One arginine stands out in this site: the first of a back-to-back pair on a strand, with the antibody's long, acidic third heavy-chain loop gathered around it. The target is a DUF448 domain-containing protein from the Terrabacteria group, possibly a single domain of it, and the binder is an antibody Fv. Every structure and every change in binding described here is a prediction, not a measurement.

Target sequence: MKKIPMRRCLVSGEMLPKKELLRIVKTPDGHLKVDATGKLNGHGGYLKKDFQILEMAIKRKTLEKVFGMPVEATLYEEIKRLI

Starting binder: VH: QVQLQESGPGLVKPSETLSLTCTVSGGSVNGPLNFWGWIRQPPGKGLEWIGSISFDGGTNYNPSLKSRVTISVDTSKNQFSLKMNSMTAADTAVYYCARGDIEIIGDDDDDDVSDVWYWGQGTLVTVSS VL: QSALTQPPSVSGAPGQRVAISCTGSSANAEFIQYVHWYQQLPRTAPKLLIYGDDKRASGVPDRFSGSQSGTSASLVITGLQPEDEADYFCQSFDIKLRLPVFGTGTKVTVL

Co-folded model of the target and the binder:
């Protein structure tokens, strides 16, 4: 029997199928990247593919709090393109 | 160690609103990667998840209860709360507050088993005239 | 509402083995994700016992074990002790409703 891969959204706390989420990774060299393939090395969190969720993350600085670092506007623009 | 304590009335009249509060100690209610839940158990019956609120303010409710439930956070008191409108005898239950965690995962292929709950003591709420 | 089915009670003498089943519907087999188990001692909060089907929570003795196969999961207690007398609940996740589901609960009695 195969389980469906599930992750919690960093903003909403919803447990969702991984395909409904975008992985955000802090790579070992200290950069935040969108991980579209699931293959980037590092510690990753997941965001629901939803514009209201992204707006909330930007307003509340969710990614900054979670990863302990500044988040550049280019990351948010990349996330927008992949929703 | 994070600890949870429910507080509120033990008796509620039919049609009134239940208000329960959960006091968080040993941690912060708005600390990153936590979410806070309410779960109830009617006497002699199974557990029912009511809903949750994330550290970031996102709410998530059981669809069967959503129309009458509100979960909120008071960071100044380090508490989170449940309001449930239009109580009936069927809502008599032990009410638990609970903590859950959002995991940061090193490998996308790793299993995520973080949908467990860490419970408070529970408080009995009786709905009676 | 959906619930995972457990026997209402099981019993055993000290030192014996008891097993508790936790079963989803066969029509809803995809509802059985990871299964977690909680122990609720009399007049206390539920406490995490087993998570991720078969992993023991911190401080849980190795006489407690979990397994999962198909739409069914099992909690096994070997070397049953008087302090194991409690209610035991399984938990999983309903993928369609996107919410936690709990077992109906099993009272373990130590004879």
């Amino acid at each position: 029997m195969k389980k469906i891969p599930m992750r919690r959204c960093l903003v909403s706390g919803e447990m969702l199928p991984k395909k409904e989420l975008l992985r955000i990774v802090k790579t070992p060299d200290g950069h935040l990247k969108v991980d579209a393939t699931g293959k980037l090395n590092g510690h990753g969190g997941y965001l629901k593919k939803d514009f209201q969720i992204l707006e909330m993350a930007i307003k509340r600085k969710t990614l900054e709090k979670v990863f302990g670092m500044p988040v550049e506007a280019t990351l948010y623009e990349e996330i927008k393109r992949l929703i | 160690q994070v600890q949870l304590q429910e507080s509120g009335p033990g008796l509620v009249k039919p049609s009134e609103t239940l208000s329960l509060t959960c006091t968080v100690s040993g941690g912060s209610v708005n600390g990153p990667l936590n979410f806070w839940g309410w779960i109830r158990q009617p006497p002699g019956k199974g557990l029912e998840w009511i809903g949750s609120i994330s550290f970031d303010g996102g709410t998530n409710y059981n669809p069967s209860l959503k129309s009458r439930v509100t979960i909120s956070v008071d960071t100044s008191k380090n508490q989170f709360s449940l309001k449930m409108n239009s109580m009936t005898a069927a809502d008599t239950a032990v009410y638990y507050c609970a903590r859950g965690d959002i995991e940061i995962i090193g490998d996308d292929d790793d299993d995520d088993v973080s949908d467990v709950w860490y419970w408070g003591q529970g408080t009995l709420v009786t709905v009676s005239s | 509402q959906s619930a995972l089915t457990q026997p209402p009670s099981v019993s055993g003498a000290p030192g014996q083995r008891v097993a508790i089943s936790c079963t989803g519907s066969s029509a809803n087999a995809e509802f059985i994700q990871y299964v977690h188990w909680y122990q609720q001692l009399p007049r206390t909060a539920p406490k995490l016992l087993i998570y991720g089907d078969d992993k023991r929570a911190s401080g849980v003795p190795d006489r407690f074990s979990g397994s999962q196969s198909g739409t069914s999961a099992s909690l096994v207690i070997t070397g049953l002790q008087p302090e194991d007398e409690a209610d035991y609940f399984c938990q999983s996740f309903d993928i369609k409703l996107r919410l936690p589901v709990f077992g109906t609960g099993t009272k373990v009695t130590v004879l």

Numbering runs sequentially along each chain. Binder residues are marked heavy-chain or light-chain, and unmarked residues, such as that arginine, R7, are the target's. Each variant is built on the incumbent, the best design so far.

The first variant has D to G at heavy-chain position 115 and Q to V at light-chain position 33. Relative to the incumbent, it is predicted to bind worse. The aspartate rests against M15, which glycine only grazes. The glutamine lies along K3 and I4 and hydrogen-bonds to the I4 backbone, whereas valine meets M6 and bonds to K3 through its own backbone. Either lost side chain could account for the decline.

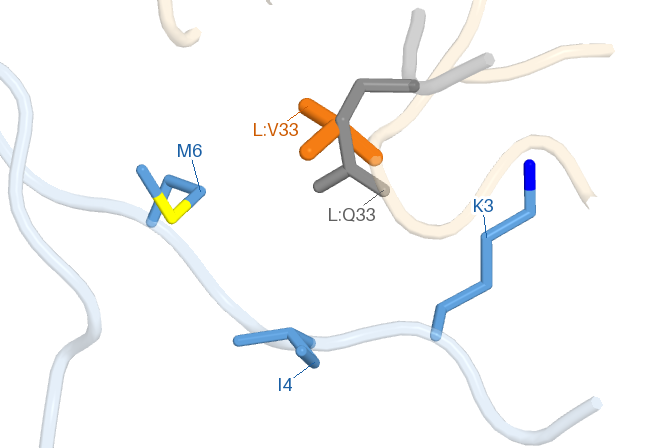
Light-chain Q33V beside K3, I4 and M6, with the old side chain gray, the new one orange and target residues blue. In every panel, a dashed line is a polar contact in that particular model; the text goes by what most predictions agree on, which may be fewer bonds.

Next come I to F at heavy-chain position 105 and D to N at 108. The modelled complex holds together as before. Phenylalanine keeps the contact with R7 and the backbone pairing with G44 but drops a bond to R23. Asparagine relinquishes all the aspartate's contacts, including a salt bridge to K18. Heavy-chain D109 takes over that bridge, suggesting that neighbouring acids can cover for one another.

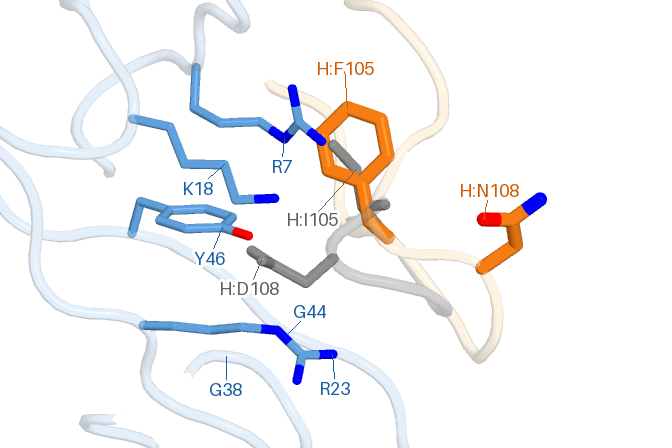
Heavy-chain I105F and D108N with R7, K18, R23 and G44.

According to the prediction, Y to D at light-chain position 34 makes the binder worse at holding the target. Tyrosine packs against K3; aspartate forms a salt bridge with it instead, and light-chain Q68 loses its hydrogen bond to that lysine. Light-chain D53 already supplies a counter-charge, so a ring beside the lysine's hydrocarbon stem may be worth more than another acid.

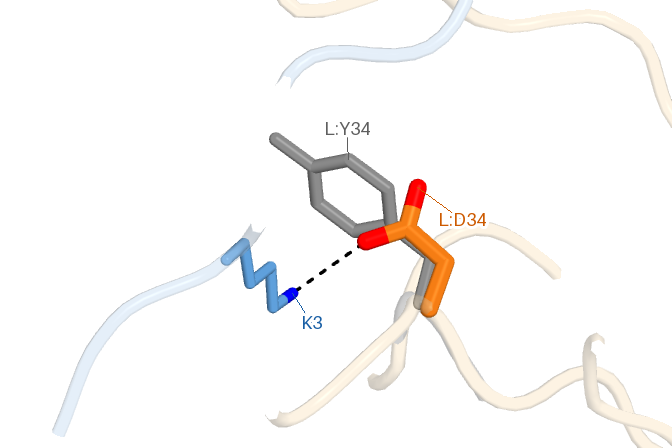
Light-chain Y34D beside K3.

With F to L at heavy-chain position 55 and G to M at 57, the variant is expected to bind worse than the incumbent. Leucine loses the ring's faint contact with L10, T62 and V66. Methionine reaches S12 and G13, but the pose shifts, breaking the hydrogen bonds from heavy-chain S54 to V11 and heavy-chain D56 to T62. The second heavy-chain loop seems to gain packing at the expense of its polar anchors.

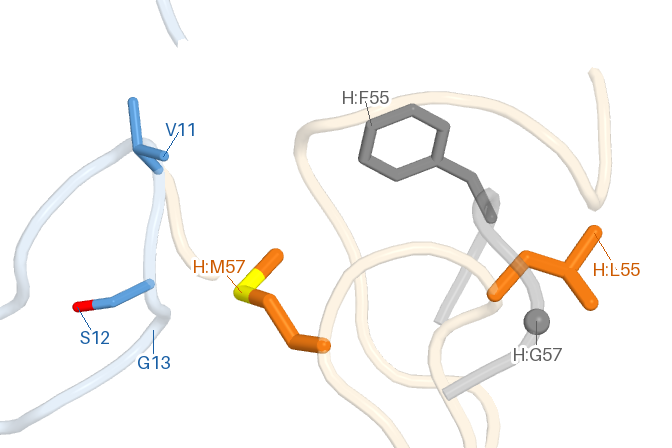
Heavy-chain G57M and F55L near V11, S12 and G13, with the old binder laid onto the new pose.

Owing to D to A at heavy-chain position 108 and D to S at light-chain position 53, the predicted complex weakens. Alanine retains only a brush with G38, giving up R7, K18, R23 and Y46. Serine abandons the salt bridge to K3. Both lysines lose an acidic partner, and this variant cannot say which matters more.

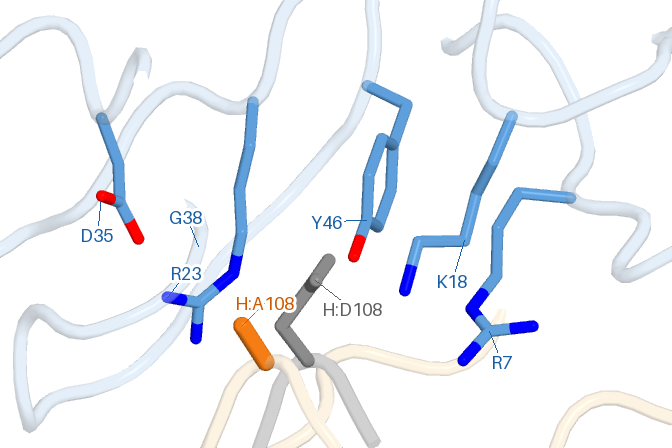
Heavy-chain D108A with R7, K18, R23, G38 and Y46.

D to H at heavy-chain position 110, together with I to F at light-chain position 95, leaves a binder predicted to be worse at holding the target. Histidine lacks the aspartate's backbone bond to R7. Phenylalanine extends the packing from I4 to M6, while light-chain Q68 releases K3. The extra hydrophobic contact apparently does not offset these losses.

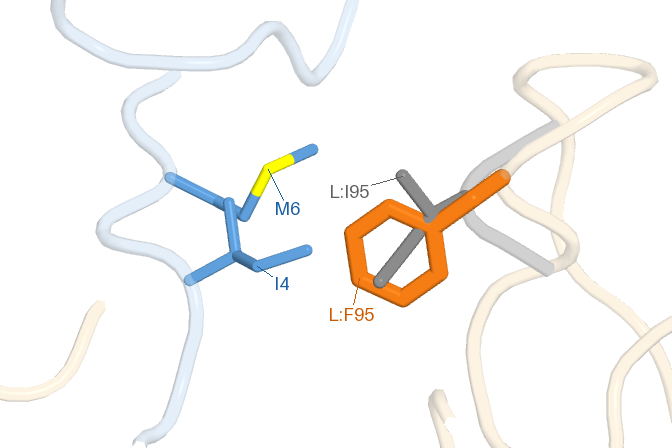
Light-chain I95F beside I4 and M6.

The next replacements are G to V at heavy-chain position 58 and I to V at light-chain position 95. Relative to the incumbent, this variant is predicted to bind better. Glycine barely reaches the target, whereas valine settles against V11, S12 and M56, plausibly covering a partly hydrophobic patch. The light-chain valine keeps I4 and adds M6. The credit cannot be divided, and both are carried forward in the new incumbent.

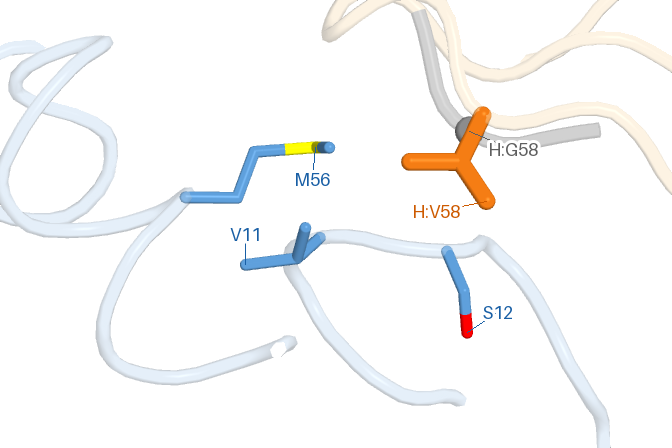
Heavy-chain G58V with V11, S12 and M56.

After D to E at heavy-chain position 111, the computed complex is about as stable as before. The aspartate's backbone bond to R7 fades to a slight touch, and heavy-chain D108 sheds some contacts, while heavy-chain I105 regains R7. The charge is preserved, and the loop seems to tolerate the rearrangement.

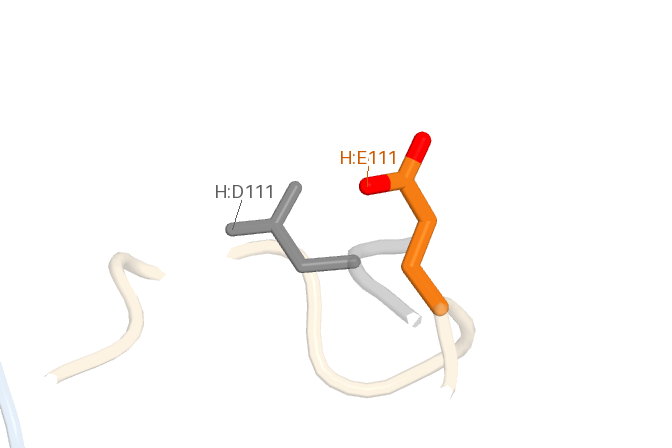
Heavy-chain D111E, with no target residue close enough to draw.

The prediction is that F to V at heavy-chain position 35 makes the binder better at holding the target. Phenylalanine, in the first heavy-chain loop, packs on R8; valine only skims R8 and G13. However, heavy-chain D101 gains a backbone bond to R8, and heavy-chain D56 trades packing on R60 for V11. Removing bulk may let the neighbouring loops seat better. This variant becomes the incumbent.

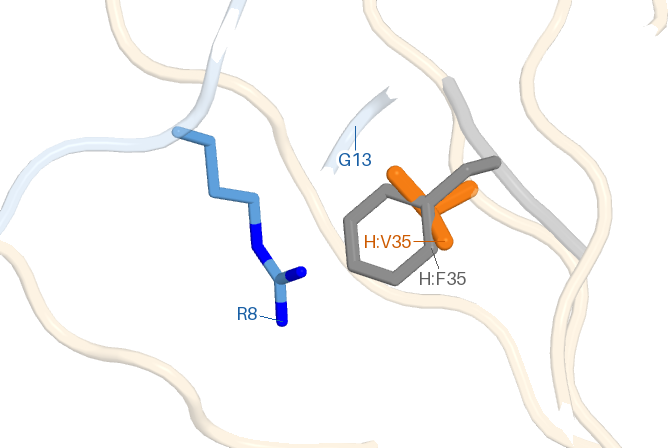
Heavy-chain F35V near R8 and G13.

S to Q at heavy-chain position 54 and Y to F at light-chain position 34 give a variant predicted to bind far worse than the incumbent. Serine bonds to the V11 backbone and sits against S12. Glutamine bonds to the backbones of L10, V11 and G13, but heavy-chain D56 loses V11 and T62, as though the longer side chain props the loop away. Phenylalanine, meanwhile, leaves K3 and just brushes M15.

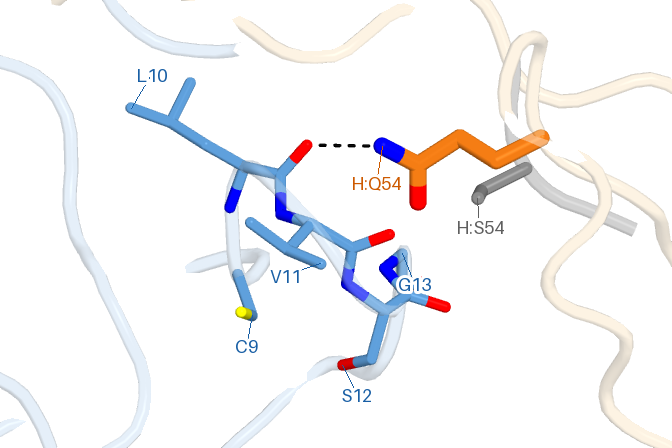
Heavy-chain S54Q with L10, V11, S12 and G13.

With I to L at heavy-chain position 102 and D to T at 107, the modelled complex weakens. Isoleucine spans R8, L10 and G13, while its differently branched isomer keeps only R8. Threonine, like the aspartate, stays marginal near R23 and G42. Poorer shape matching is a plausible cause, though the lost charge may contribute.

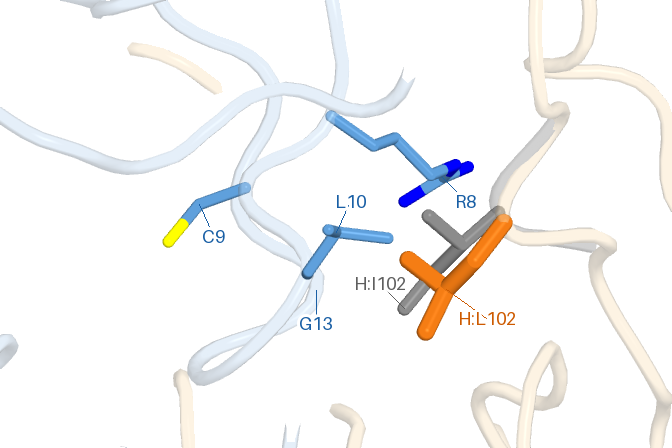
Heavy-chain I102L with R8, L10 and G13.

According to the prediction, G to Y at heavy-chain position 106 and I to G at light-chain position 32 improve the hold on the target. Tyrosine preserves the glycine's backbone bond to R23, lies across N41, G42 and H43, and adds a backbone pairing with G42. The light-chain isoleucine has no lasting contact, and its replacement grazes M1 and K3. The ring offers the more visible explanation, but is not tested alone. Both replacements enter the incumbent.

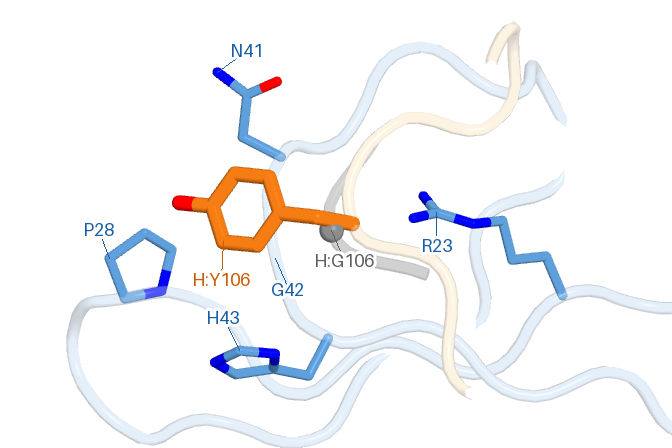
Heavy-chain G106Y with R23, N41, G42 and H43.

Relative to this incumbent, the variant with F to I at heavy-chain position 55 and Y to V at light-chain position 34 is expected to bind worse. Isoleucine loses the ring's packing on T62, although valine still meets K3. Heavy-chain D108 also loses backbone bonds to R7 and K18. Shorter branched side chains may cover these surfaces less well than rings.

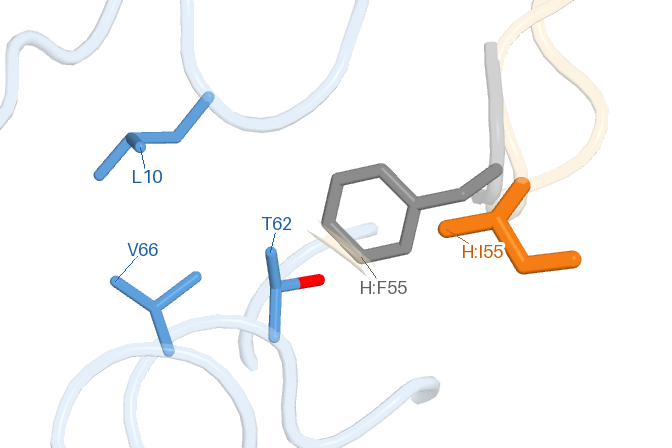
Heavy-chain F55I near L10, T62 and V66.

Following I to Y at heavy-chain position 104 and Y to N at 106, the predicted complex is about as strong as before. The new tyrosine keeps H43 and G44 and reaches V66 and F67. Asparagine retains only H43, surrendering R23, N41 and G42. A gain and a loss may be cancelling.

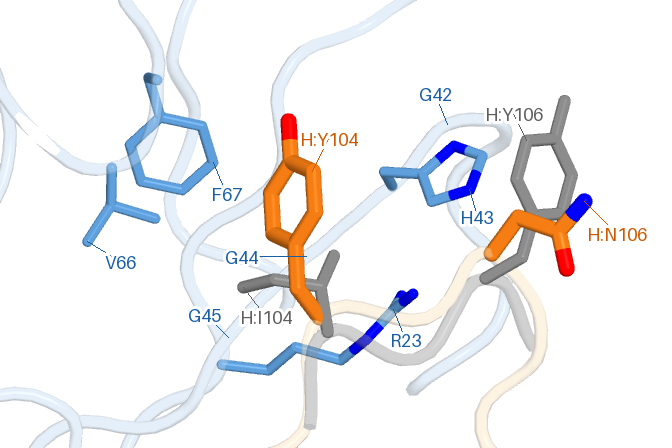
Heavy-chain I104Y and Y106N with R23, G42, H43, G44, V66 and F67.

Y to F at light-chain position 34, on its own, is predicted to make the binder no better or worse at holding the target. Both rings pack on K3, so the hydroxyl looks dispensable. This points to heavy-chain Q54 as the likelier source of the earlier large drop, although the background has since changed.

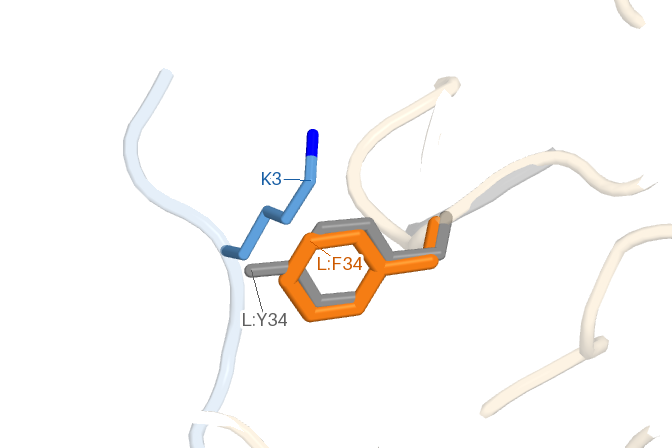
Light-chain Y34F beside K3.

With V to I at heavy-chain position 58 and Q to K at light-chain position 33, the variant is predicted to bind worse than the incumbent. Isoleucine keeps V11 and S12 but loses M56. Lysine holds I4 only through the backbone, and light-chain Y34 and D53 both release K3, despite new contacts with M1 and K2. An added positive charge may sit poorly beside this lysine-rich terminus.

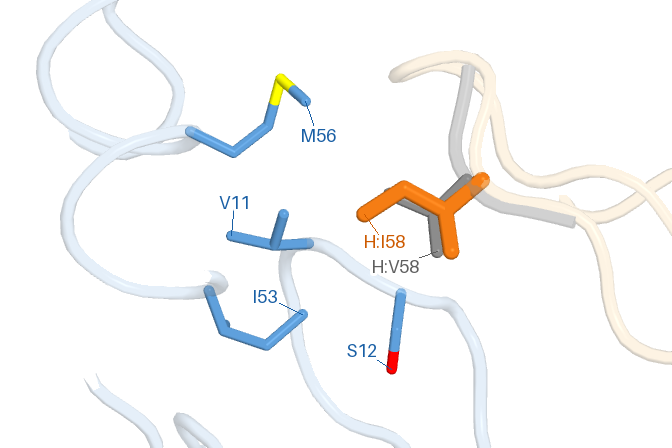
Heavy-chain V58I with V11, S12 and M56.

With D to S at heavy-chain position 112 and Q to Y at light-chain position 33, the modelled complex holds about as well as before. Serine packs on R7 just as aspartate does. Tyrosine exchanges the glutamine's grip on I4 for M6 and M15, which may be a fair trade of polar contact for hydrophobic packing.

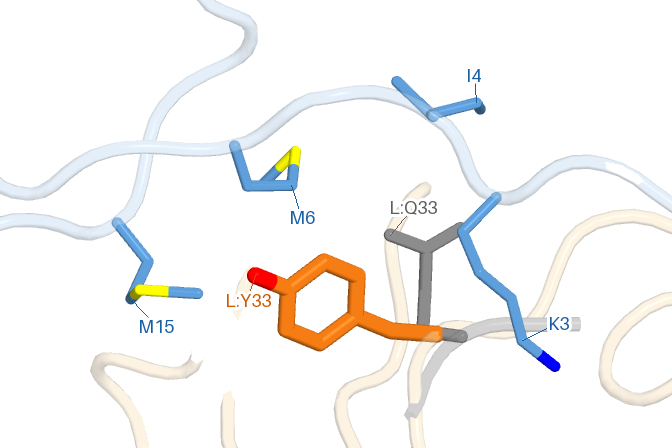
Light-chain Q33Y with K3, I4, M6 and M15.

According to the prediction, D to A at heavy-chain position 108 alone leaves the hold on the target about the same. The K18 salt bridge and Y46 hydrogen bond go, but the backbone bonds to R7 and K18 persist, as does packing on R23 and G38. The carboxylate appears expendable here. The earlier weakening may therefore reflect the loss of light-chain D53, or the backbone bonds that alanine failed to keep in that background.

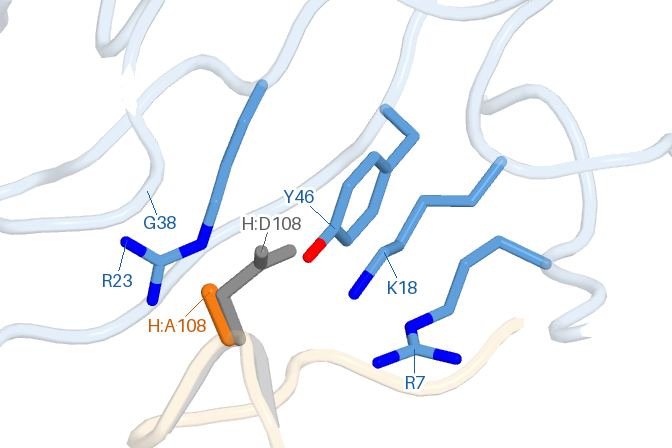
Heavy-chain D108A with R7, K18, R23, G38 and Y46.

The best design overall carries heavy-chain V35, V58 and Y106 with light-chain G32 and V95. It is predicted to bind far better than the start, with a confidently modelled interface.

Final binder: VH: QVQLQESGPGLVKPSETLSLTCTVSGGSVNGPLNVWGWIRQPPGKGLEWIGSISFDGVTNYNPSLKSRVTISVDTSKNQFSLKMNSMTAADTAVYYCARGDIEIIYDDDDDDVSDVWYWGQGTLVTVSS VL: QSALTQPPSVSGAPGQRVAISCTGSSANAEFGQYVHWYQQLPRTAPKLLIYGDDKRASGVPDRFSGSQSGTSASLVITGLQPEDEADYFCQSFDVKLRLPVFGTGTKVTVL

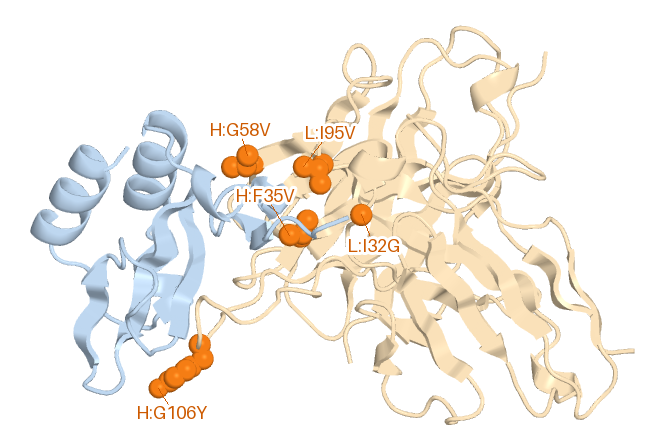
The whole final complex, with the target pale blue, the binder pale orange and side chains that differ from the start as orange spheres.

The predictions favor a third heavy-chain loop that meets R7, R23 and G44 through its backbone, with isoleucine at 102 against R8, L10 and G13, and an aromatic ring at 106 or perhaps 104 near H43. Several of its acids can be changed with little predicted cost. Beside R8, heavy-chain position 35 does better with valine than phenylalanine.

Along V11, S12, M56 and T62, the favored second heavy-chain loop has a small serine at 54, phenylalanine at 55, aspartate at 56 and a compact valine at 58. Variants that enlarge heavy-chain 54 or 57 lose the T62 bond and are predicted to bind worse.

At the target's N-terminus, the models favor a ring at light-chain 34 and an acid at 53 for K3, with a modest hydrophobic side chain at 95 for I4 and M6. An acid at light-chain 34 is best avoided, and probably a lysine at 33. Much of this preference comes from paired replacements and remains tentative, but throughout, the predictions reward close fit more consistently than additional salt bridges or hydrogen bonds.